The surface this nanobody covers on its target, a RidA family protein from Streptomyces flavofungini, is built mostly from helices, with exposed hydrophobic side chains lying among charged and polar ones. All the structures and effects described here are predictions from a structural model, and none has been checked by experiment.

Target sequence: MTGDIRRVSSGGPWEESIGYSRAVALPSGLVLVSGCTSVVDGAIDAGTPYQQTLNAFQVAFDALKKVGLGPEHVVRTRMYLTHARDVEDVGRAHKELFDAVRPAASMLIVSGFIDPSLVVEVEVEAYAPPGAGDGA

Starting nanobody: QVQLQESGGGLVQPGGSLRLSCAASGSISKIVSMGWYRQTPGNQRELVATIILERYPIYADSLKGRFTISRENAENTVYLQMNSLKPEDTAIYYCKYIIFRRGGGSNDYWGQGTQVTVSS

Modelled complex:
């Protein structure tokens, strides 16, 4: 195997200014998705913690789709919250999205994000062994 | 108020096909997921397939390849195409929607169930 690492861009301004990829896919089948926040059509959508969580995971799933994966391939989630009071809303969104998948998950409280209107950020790691998409 | 209407069940021979449908009506805001579960007597409901956020299908591992979930964009309707049916697919099939609502209460909505029977 040539071992090429694939780097996925979403065209965001932070990718260029900080030097990161939206997602990185390894030849082994591991895919790492950078932290996602509630961005809809290029703009922050500062709804409730529940809504921000749904939007943030949507961004992550769209990145996975670019490498041929989806929510069923997610093996790890991390949820970073600015306020402990939001755990129930964020947890409900996570359950609604992942109850059929049951990834390893962490929920942590952090001091904040780049934009103060954001109250949650999520990370995902996904995995499909080489050739899993060829299961025909 | 959300109401679910299921259809398409019935009796079929092994190797046959059925297509289930489930339409949601009423006050529909944001659909988080739409899909299908099934249940045999004495057992818990188990996932068959669901569509997350209107475009990401997930299937139970054992059913992948035989069943296909799809949705109708113009209507709040989810379909389950079941091919190559086997006697072990005999069950009551329930549609389930998760629909976001402002305020409290459950986001889960279940259909009444439709019987699928596969017998030689």
């Amino acid at each position: 195997m040539t071992g090429d690492i694939r780097r996925v861009s979403s065209g965001g301004p932070w990718e260029e200014s900080i030097g990161y990829s939206r997602a990185v896919a390894l030849p082994s089948g591991l895919v790492l998705v950078s932290g996602c926040t509630s961005v809809v059509d290029g703009a922050i959508d500062a709804g409730t913690p529940y809504q921000q969580t749904l939007n943030a995971f949507q961004v992550a799933f769209d990145a996975l789709k670019k490498v041929g994966l989806g929510p069923e391939h997610v093996v790890r989630t991390r949820m970073y919250l600015t306020h402990a009071r939001d755990v129930e809303d964020v947890g409900r969104a996570h359950k609604e999205l992942f109850d059929a998948v049951r990834p390893a998950a962490s929920m942590l409280i952090v001091s904040g994000f780049i934009d103060p209107s954001l109250v949650v950020e999520v990370e995902v790691e996904a995995y499909a062994p080489p050739g899993a998409g060829d299961g025909a | 108020q959300v109401q679910l209407q299921e259809s398409g069940g019935g009796l079929v021979q092994p190797g046959g096909s059925l297509r289930l449908s489930c339409a949601a009506s009423g006050s529909i805001s944001k659909i988080v997921s739409m899909g299908w579960y099934r249940q045999t007597p004495g057992n818990q409901r188990e996932l068959v397939a669901t569509i997350i956020l209107e475009r990401y299908p997930i299937y139970a591992d054992s059913l992948k390849g035989r069943f296909t979930i799809s949705r109708e964009n113009a209507e709040n309707t989810v379909y389950l195409q079941m091919n190559s049916l086997k006697p072990e697919d005999t069950a009551i099939y329930y549609c389930k929607y998760i629909i976001f609502r402002r305020g409290g209460g459950s986001n889960d909505y279940w259909g009444q169930g439709t019987q699928v029977t596969v017998s030689s």

Numbering runs sequentially along each chain and follows no antibody scheme. From the binder's CDR2 loop, I52 rests on target L97, L53 lies against target Q58, F61 and L97, and R55 forms a salt bridge with target D62. Binder Y56 covers target F61 and P71 while hydrogen bonding to Q58 and D62. Elsewhere, V32 of CDR1 meets target L54, framework L47 meets target A100, and I98 and F100 of CDR3 meet target E96 and Y50, respectively. Every mutant is made from, and compared with, the working design, meaning the best nanobody so far.

What happens with K30L/V32W/F100W/N107W, where V32 touches target L54, F100 touches target Y50, and K30 and N107 have no lasting partner? The modelled interface deteriorates sharply, and the mutant has no reliable placement on the target. The tryptophans may be too bulky, although no single mutation can be blamed.

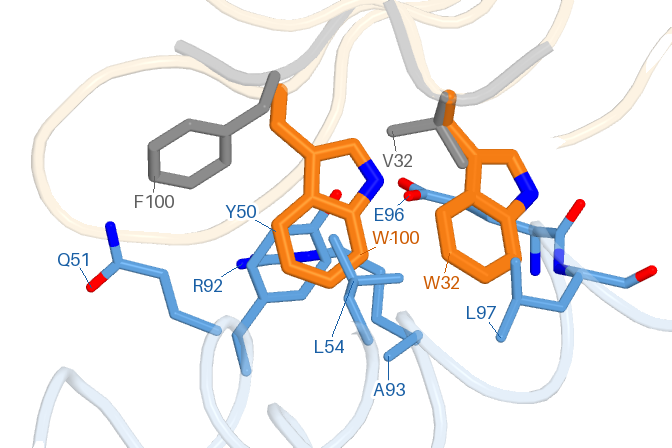
V32W and F100W overlaid on the working design's pose near target Y50, L54, E96 and L97, with old side chains gray, new ones orange and target residues blue. Here and below, any dashes link polar atoms that lie close in one sampled model; the description keeps to bonds found in a majority of the models.

How does added charge fare in V32K/L53D/N107K, which changes the valine on target L54, the leucine on target Q58, F61 and L97, and an unengaged asparagine? It is predicted to weaken binding greatly, leaving no dependable bound structure. A likely reason is that charged groups must shed water to lie on hydrophobic side chains and get little in return.

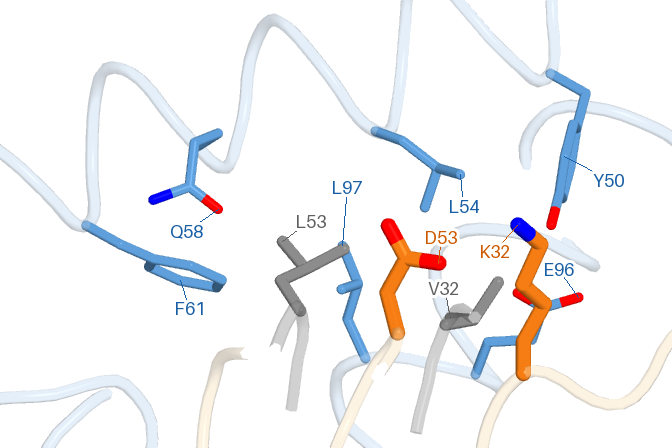
L53D and V32K beside target L54, Q58, F61 and L97.

What about K30I/L53H/I98K, which replaces the free K30, that same leucine, and the isoleucine lying against target E96? The combination is computed to be highly unfavorable, and its placement is uncertain. Lysine could in principle pair with glutamate, but any such gain may be outweighed by lost nonpolar packing at binder positions 53 and 98.

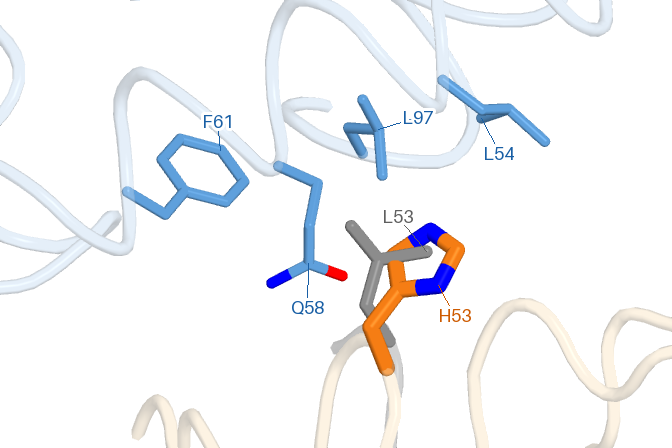
L53H superimposed on the working design's pose, with target L54, Q58, F61 and L97.

Binder I52 sits on target L97, Y56 spans target Q58, F61, D62 and P71, and P57 grazes target E72, so what does I52F/Y56A/P57L do? The modelled interface deteriorates severely, with no clear docking arrangement. Alanine offers neither tyrosine's ring nor its hydroxyl, a plausible cost, and replacing proline may also loosen the loop.

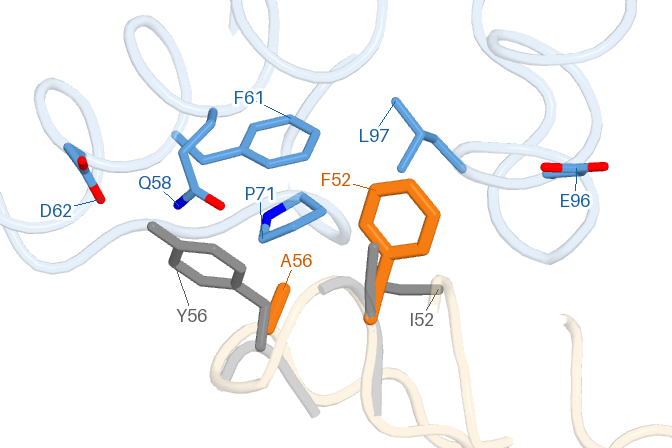
Y56A and I52F in the working design's pose, among target Q58, F61, D62, P71 and L97.

Where does V32H/I52V/Y56K/F100P lead, given that the old residues touch the target at L54, at L97, around F61 and D62, and at Y50? It is predicted to weaken binding by a wide margin. The new contacts cannot be trusted, but disturbing all three binding loops together probably removes too much packing.

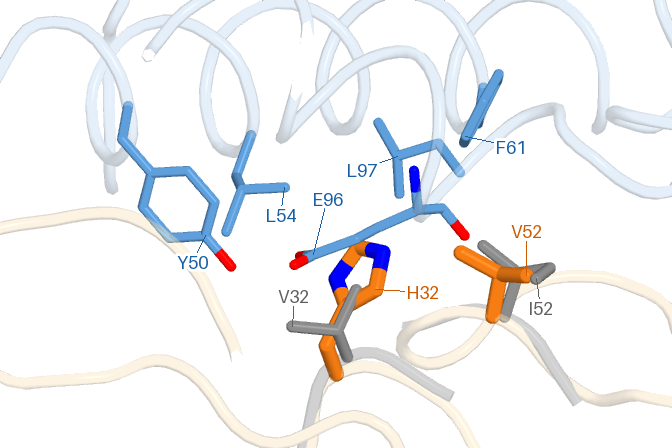
V32H and I52V laid onto the working design's pose near target L54, F61 and L97.

What follows from V32Y/R55H/I98D, which alters the binder's contacts with target L54 and E96 and its salt bridge to target D62? This mutant is computed to be very unfavorable and finds no convincing position. Histidine is mostly uncharged at neutral pH, so it may not sustain the salt bridge, while the new aspartate could repel target E96.

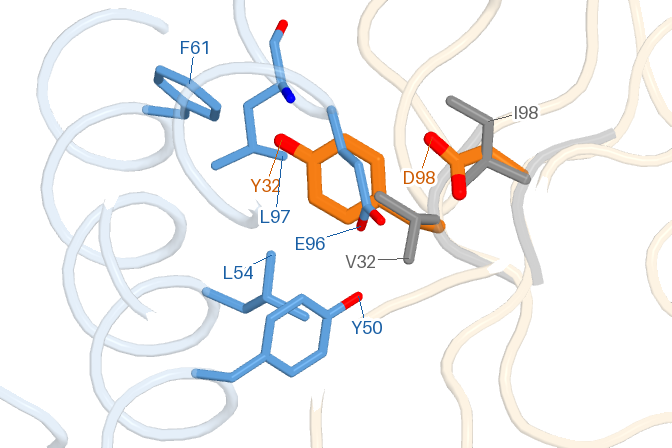
V32Y and I98D overlaid on the working design's pose, with target Y50, L54, E96 and L97.

How does V32I/R55K/I58A/N107R compare, changing the partners of target L54 and D62, an isoleucine that skims target P71, E72, A100 and V101, and the binder's free N107? The modelled interface deteriorates greatly, and no credible complex emerges. V32I and R55K preserve chemical character, so side-chain shape may matter, though either accompanying mutation could be responsible.

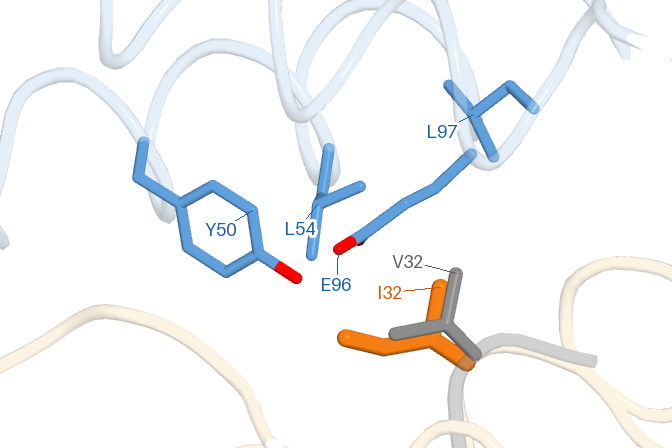
V32I with target Y50, L54, E96 and L97.

What is the effect of I52V/L53I/I98T/F100G, where the CDR2 pair contacts the target around L97 and the CDR3 pair contacts target E96 and Y50? It is predicted to weaken binding drastically, with no settled placement. Three side chains shrink and the other branches closer to the backbone, which could leave gaps. The starting nanobody remains the working design.

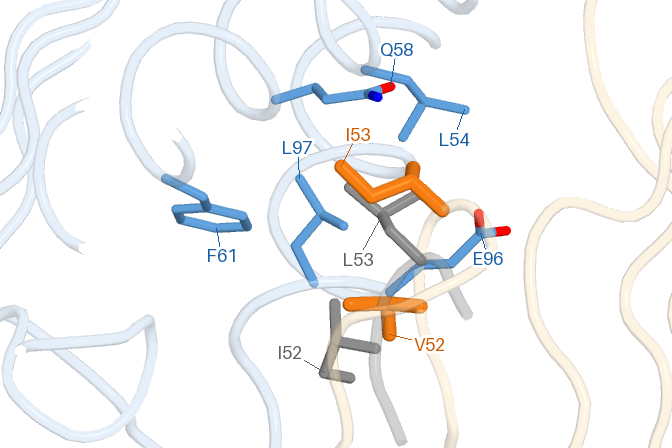
L53I and I52V beside target L54, Q58, F61 and L97.

And what of K30S/I52V/F100T/G105D, which trims the residues on target L97 and Y50 and changes K30 and G105, neither in steady contact? The modelled interface improves, and this mutant becomes the working design. Binder V52 only brushes target F61, P71, E96 and L97, as T100 does target Y50, but D105 forms a salt bridge with target R92. The backbone of binder G104 also hydrogen bonds to that arginine, and binder I58 settles against target P71, although R55 now lies near the like-charged target K65. The new polar contacts plausibly outweigh the lighter packing at positions 52 and 100, but the credit belongs to the whole set.

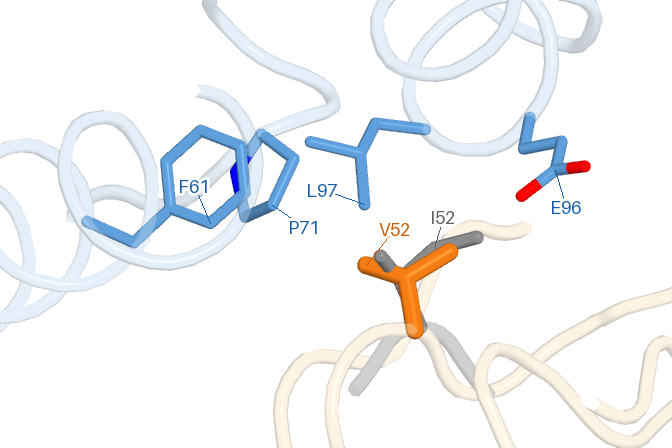
I52V among target F61, P71, E96 and L97.

With V52 lightly touching the target around L97, I58 lying on target P71, E72 and V101, and S106 hydrogen bonding to target R92 and E96, how does V52I/I58N/S106T fare? It is computed to be strongly unfavorable, and the bound arrangement becomes unreliable. The starting nanobody accommodates I52, so suspicion falls more on a polar residue at 58 or an extra methyl group at 106.

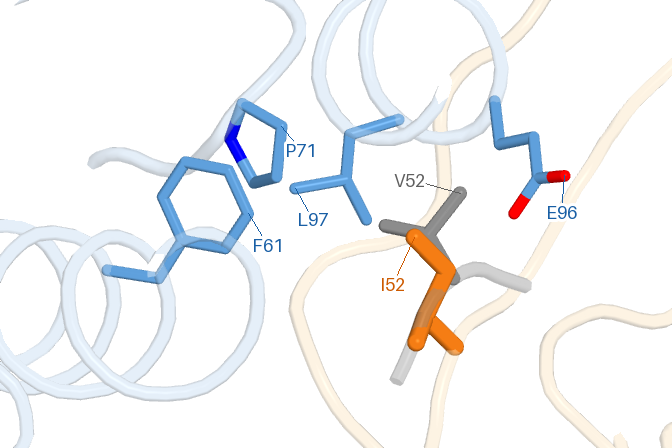
V52I superimposed on the working design's pose, with target F61, P71, E96 and L97.

What comes of V32T/L53V/I58N/I98V, whose original side chains lie against the target at L54, around F61, around P71 and at E96? The modelled interface deteriorates badly, leaving no trustworthy contacts to inspect. Each replacement is smaller or more polar, so hydrophobic contact probably thins across the site.

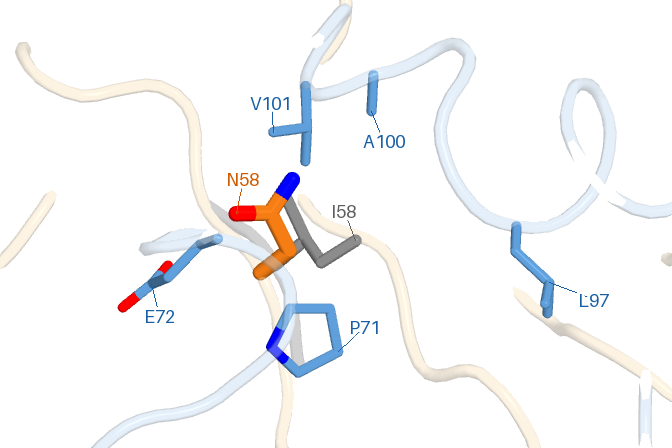
I58N in the working design's pose, near target P71, E72, A100 and V101.

How much changes with L53I/R55K/I58V, which puts close relatives in place of the leucine on target F61, the arginine paired with target D62 and the isoleucine on target P71? It is predicted to weaken binding severely, and the docking is indeterminate. Charge and hydrophobic character are preserved, suggesting that length or branching matters at one or more of these positions.

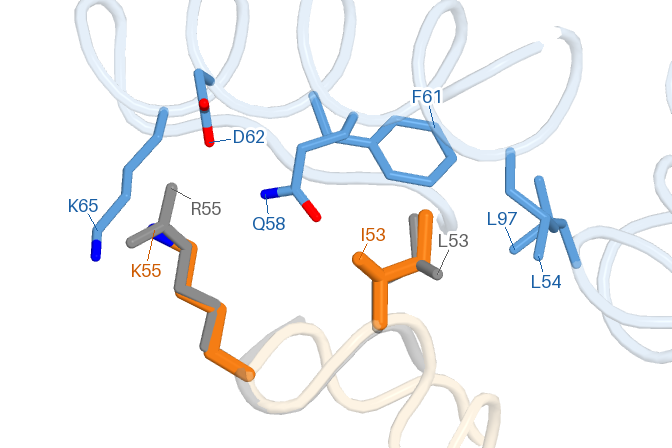
L53I and R55K with target Q58, F61, D62, K65 and L97.

What does I58T/Y59T/G104S bring, when I58 rests on target P71, E72 and V101, Y59 grazes target E72, and the G104 backbone bonds to target R92? It is computed to be unfavorable, though less drastically than the previous mutant. Both threonines keep their predecessors' contacts, but S104 loses the bond and merely brushes target Y50. Binder K64 loses its salt bridge to target E72, while binder D105 and D108 approach target D89 and E96, respectively. Poorer charge pairing may explain the decline.

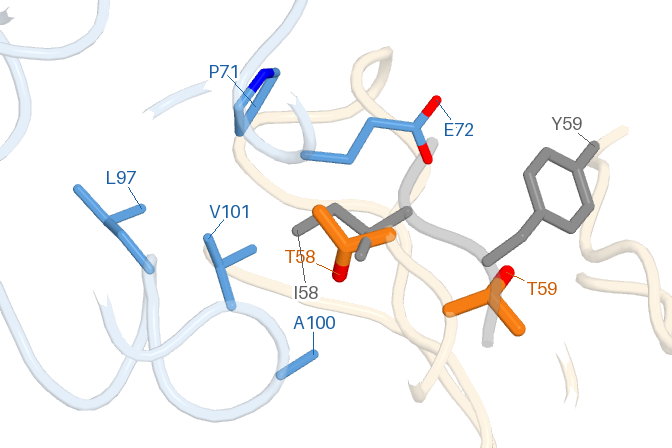
I58T and Y59T beside target P71, E72, A100 and V101.

How does Y59G/I99L/R101E turn out, given that Y59 only just reaches target E72 and the other two residues make no lasting contact? It is predicted to strengthen binding, and all three mutations join the working design. The G59 backbone hydrogen bonds to target E72, while L99 and E101 remain unengaged. Binder Y56 loses its bond to the backbone of target D62, and G104 loses its bond to target R92. Glycine's flexibility may let the main chain approach the glutamate, but indirect effects of the CDR3 mutations cannot be excluded.

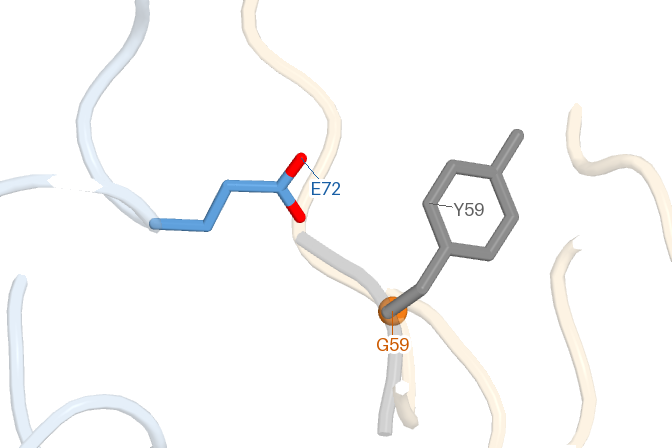
Y59G next to target E72.

What happens in V32I/V52I/I98R, which enlarges the valine on target L54, the valine skimming target F61, P71 and L97, and the isoleucine on target E96? The modelled interface deteriorates steeply, and the nanobody cannot be placed with confidence. Crowding is a reasonable guess, despite the chance for arginine to pair with glutamate.

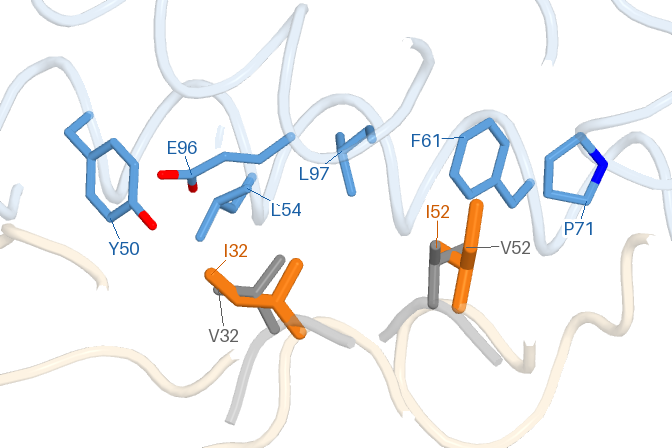
V32I and V52I among target L54, F61, P71 and L97.

Where does L53R/Y56R/G59M take the design, replacing both residues that pack against target F61 and the glycine bonded to target E72? It is computed to be highly unfavorable, with no well-defined complex. Long, charged arginines probably suit this hydrophobic patch poorly, and methionine may restrict the backbone at 59.

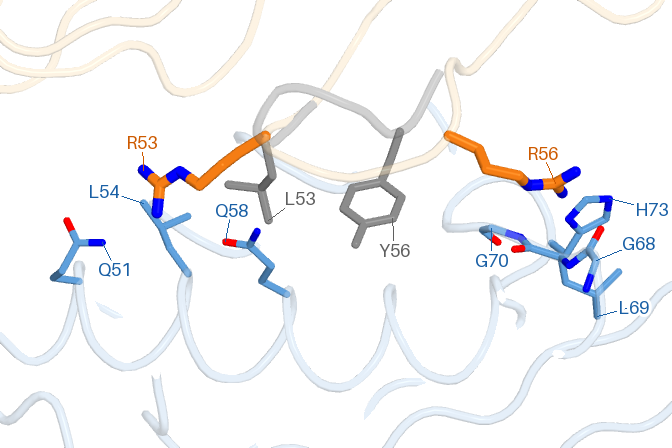
L53R and Y56R laid onto the working design's pose near target Q51, L54, Q58, L69 and H73.

What results from Y56V/G59N/S106R, when Y56 engages target F61, P71 and D62, G59 bonds to target E72, and S106 hydrogen bonds to target Y50, R92 and E96? It is predicted to weaken binding greatly, and the new contacts are unresolved. Valine lacks tyrosine's reach and hydroxyl, and arginine may both overfill the serine's space and repel target R92.

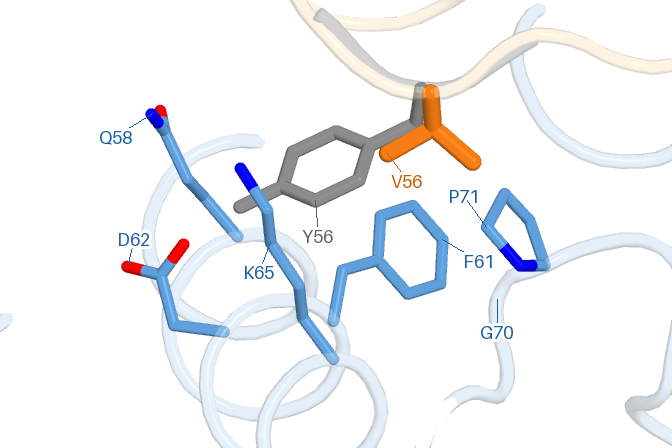
Y56V overlaid on the working design's pose, with target Q58, F61, D62 and P71.

The best design overall therefore carries K30S/I52V/Y59G/I99L/F100T/R101E/G105D. It is computed to be far more favorable than the starting nanobody, and its interface is predicted with moderate confidence.

Final nanobody: QVQLQESGGGLVQPGGSLRLSCAASGSISSIVSMGWYRQTPGNQRELVATIVLERYPIGADSLKGRFTISRENAENTVYLQMNSLKPEDTAIYYCKYILTERGGDSNDYWGQGTQVTVSS

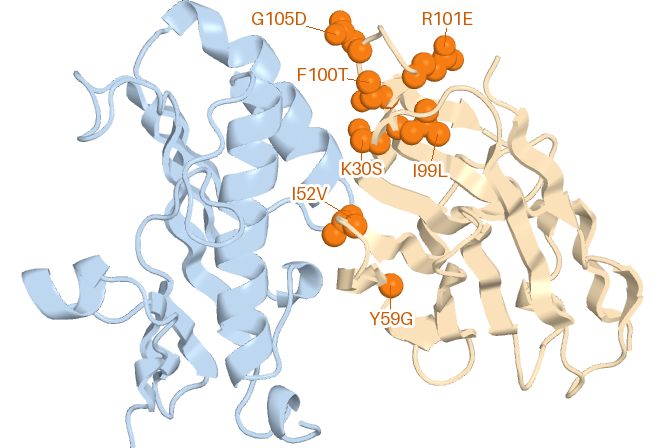
The whole final complex, with the target pale blue, the binder pale orange and side chains that differ from the start as orange spheres.

For this target, the predictions favor a closely fitted hydrophobic center. That means valine at binder position 32 on target L54, leucine at 53 on target Q58, F61 and L97, isoleucine at 58 on target P71, E72 and V101, and isoleucine at 98 along target E96. Tyrosine at 56 supplies both a ring for target F61 and P71 and a hydrogen bond to target D62. Smaller residues at binder positions 52 and 100 are tolerated in the combination carried forward.

Around that center, the predictions favor matched polar partners: binder R55 for target D62, binder K64 and the G59 backbone for target E72, and a small serine at 106 for target Y50, R92 and E96. Aspartate at 105 arrives with a salt bridge to target R92, though this is not among the final design's main contacts.

The predictions disfavor sets of mutations that put charge or bulk into the hydrophobic center, remove the tyrosine at 56, or thin the packing at several places together, and even conservative swaps in CDR2 can be costly. Because every mutant combines several mutations, these preferences are inferences from combinations, and the contribution of any one position remains uncertain.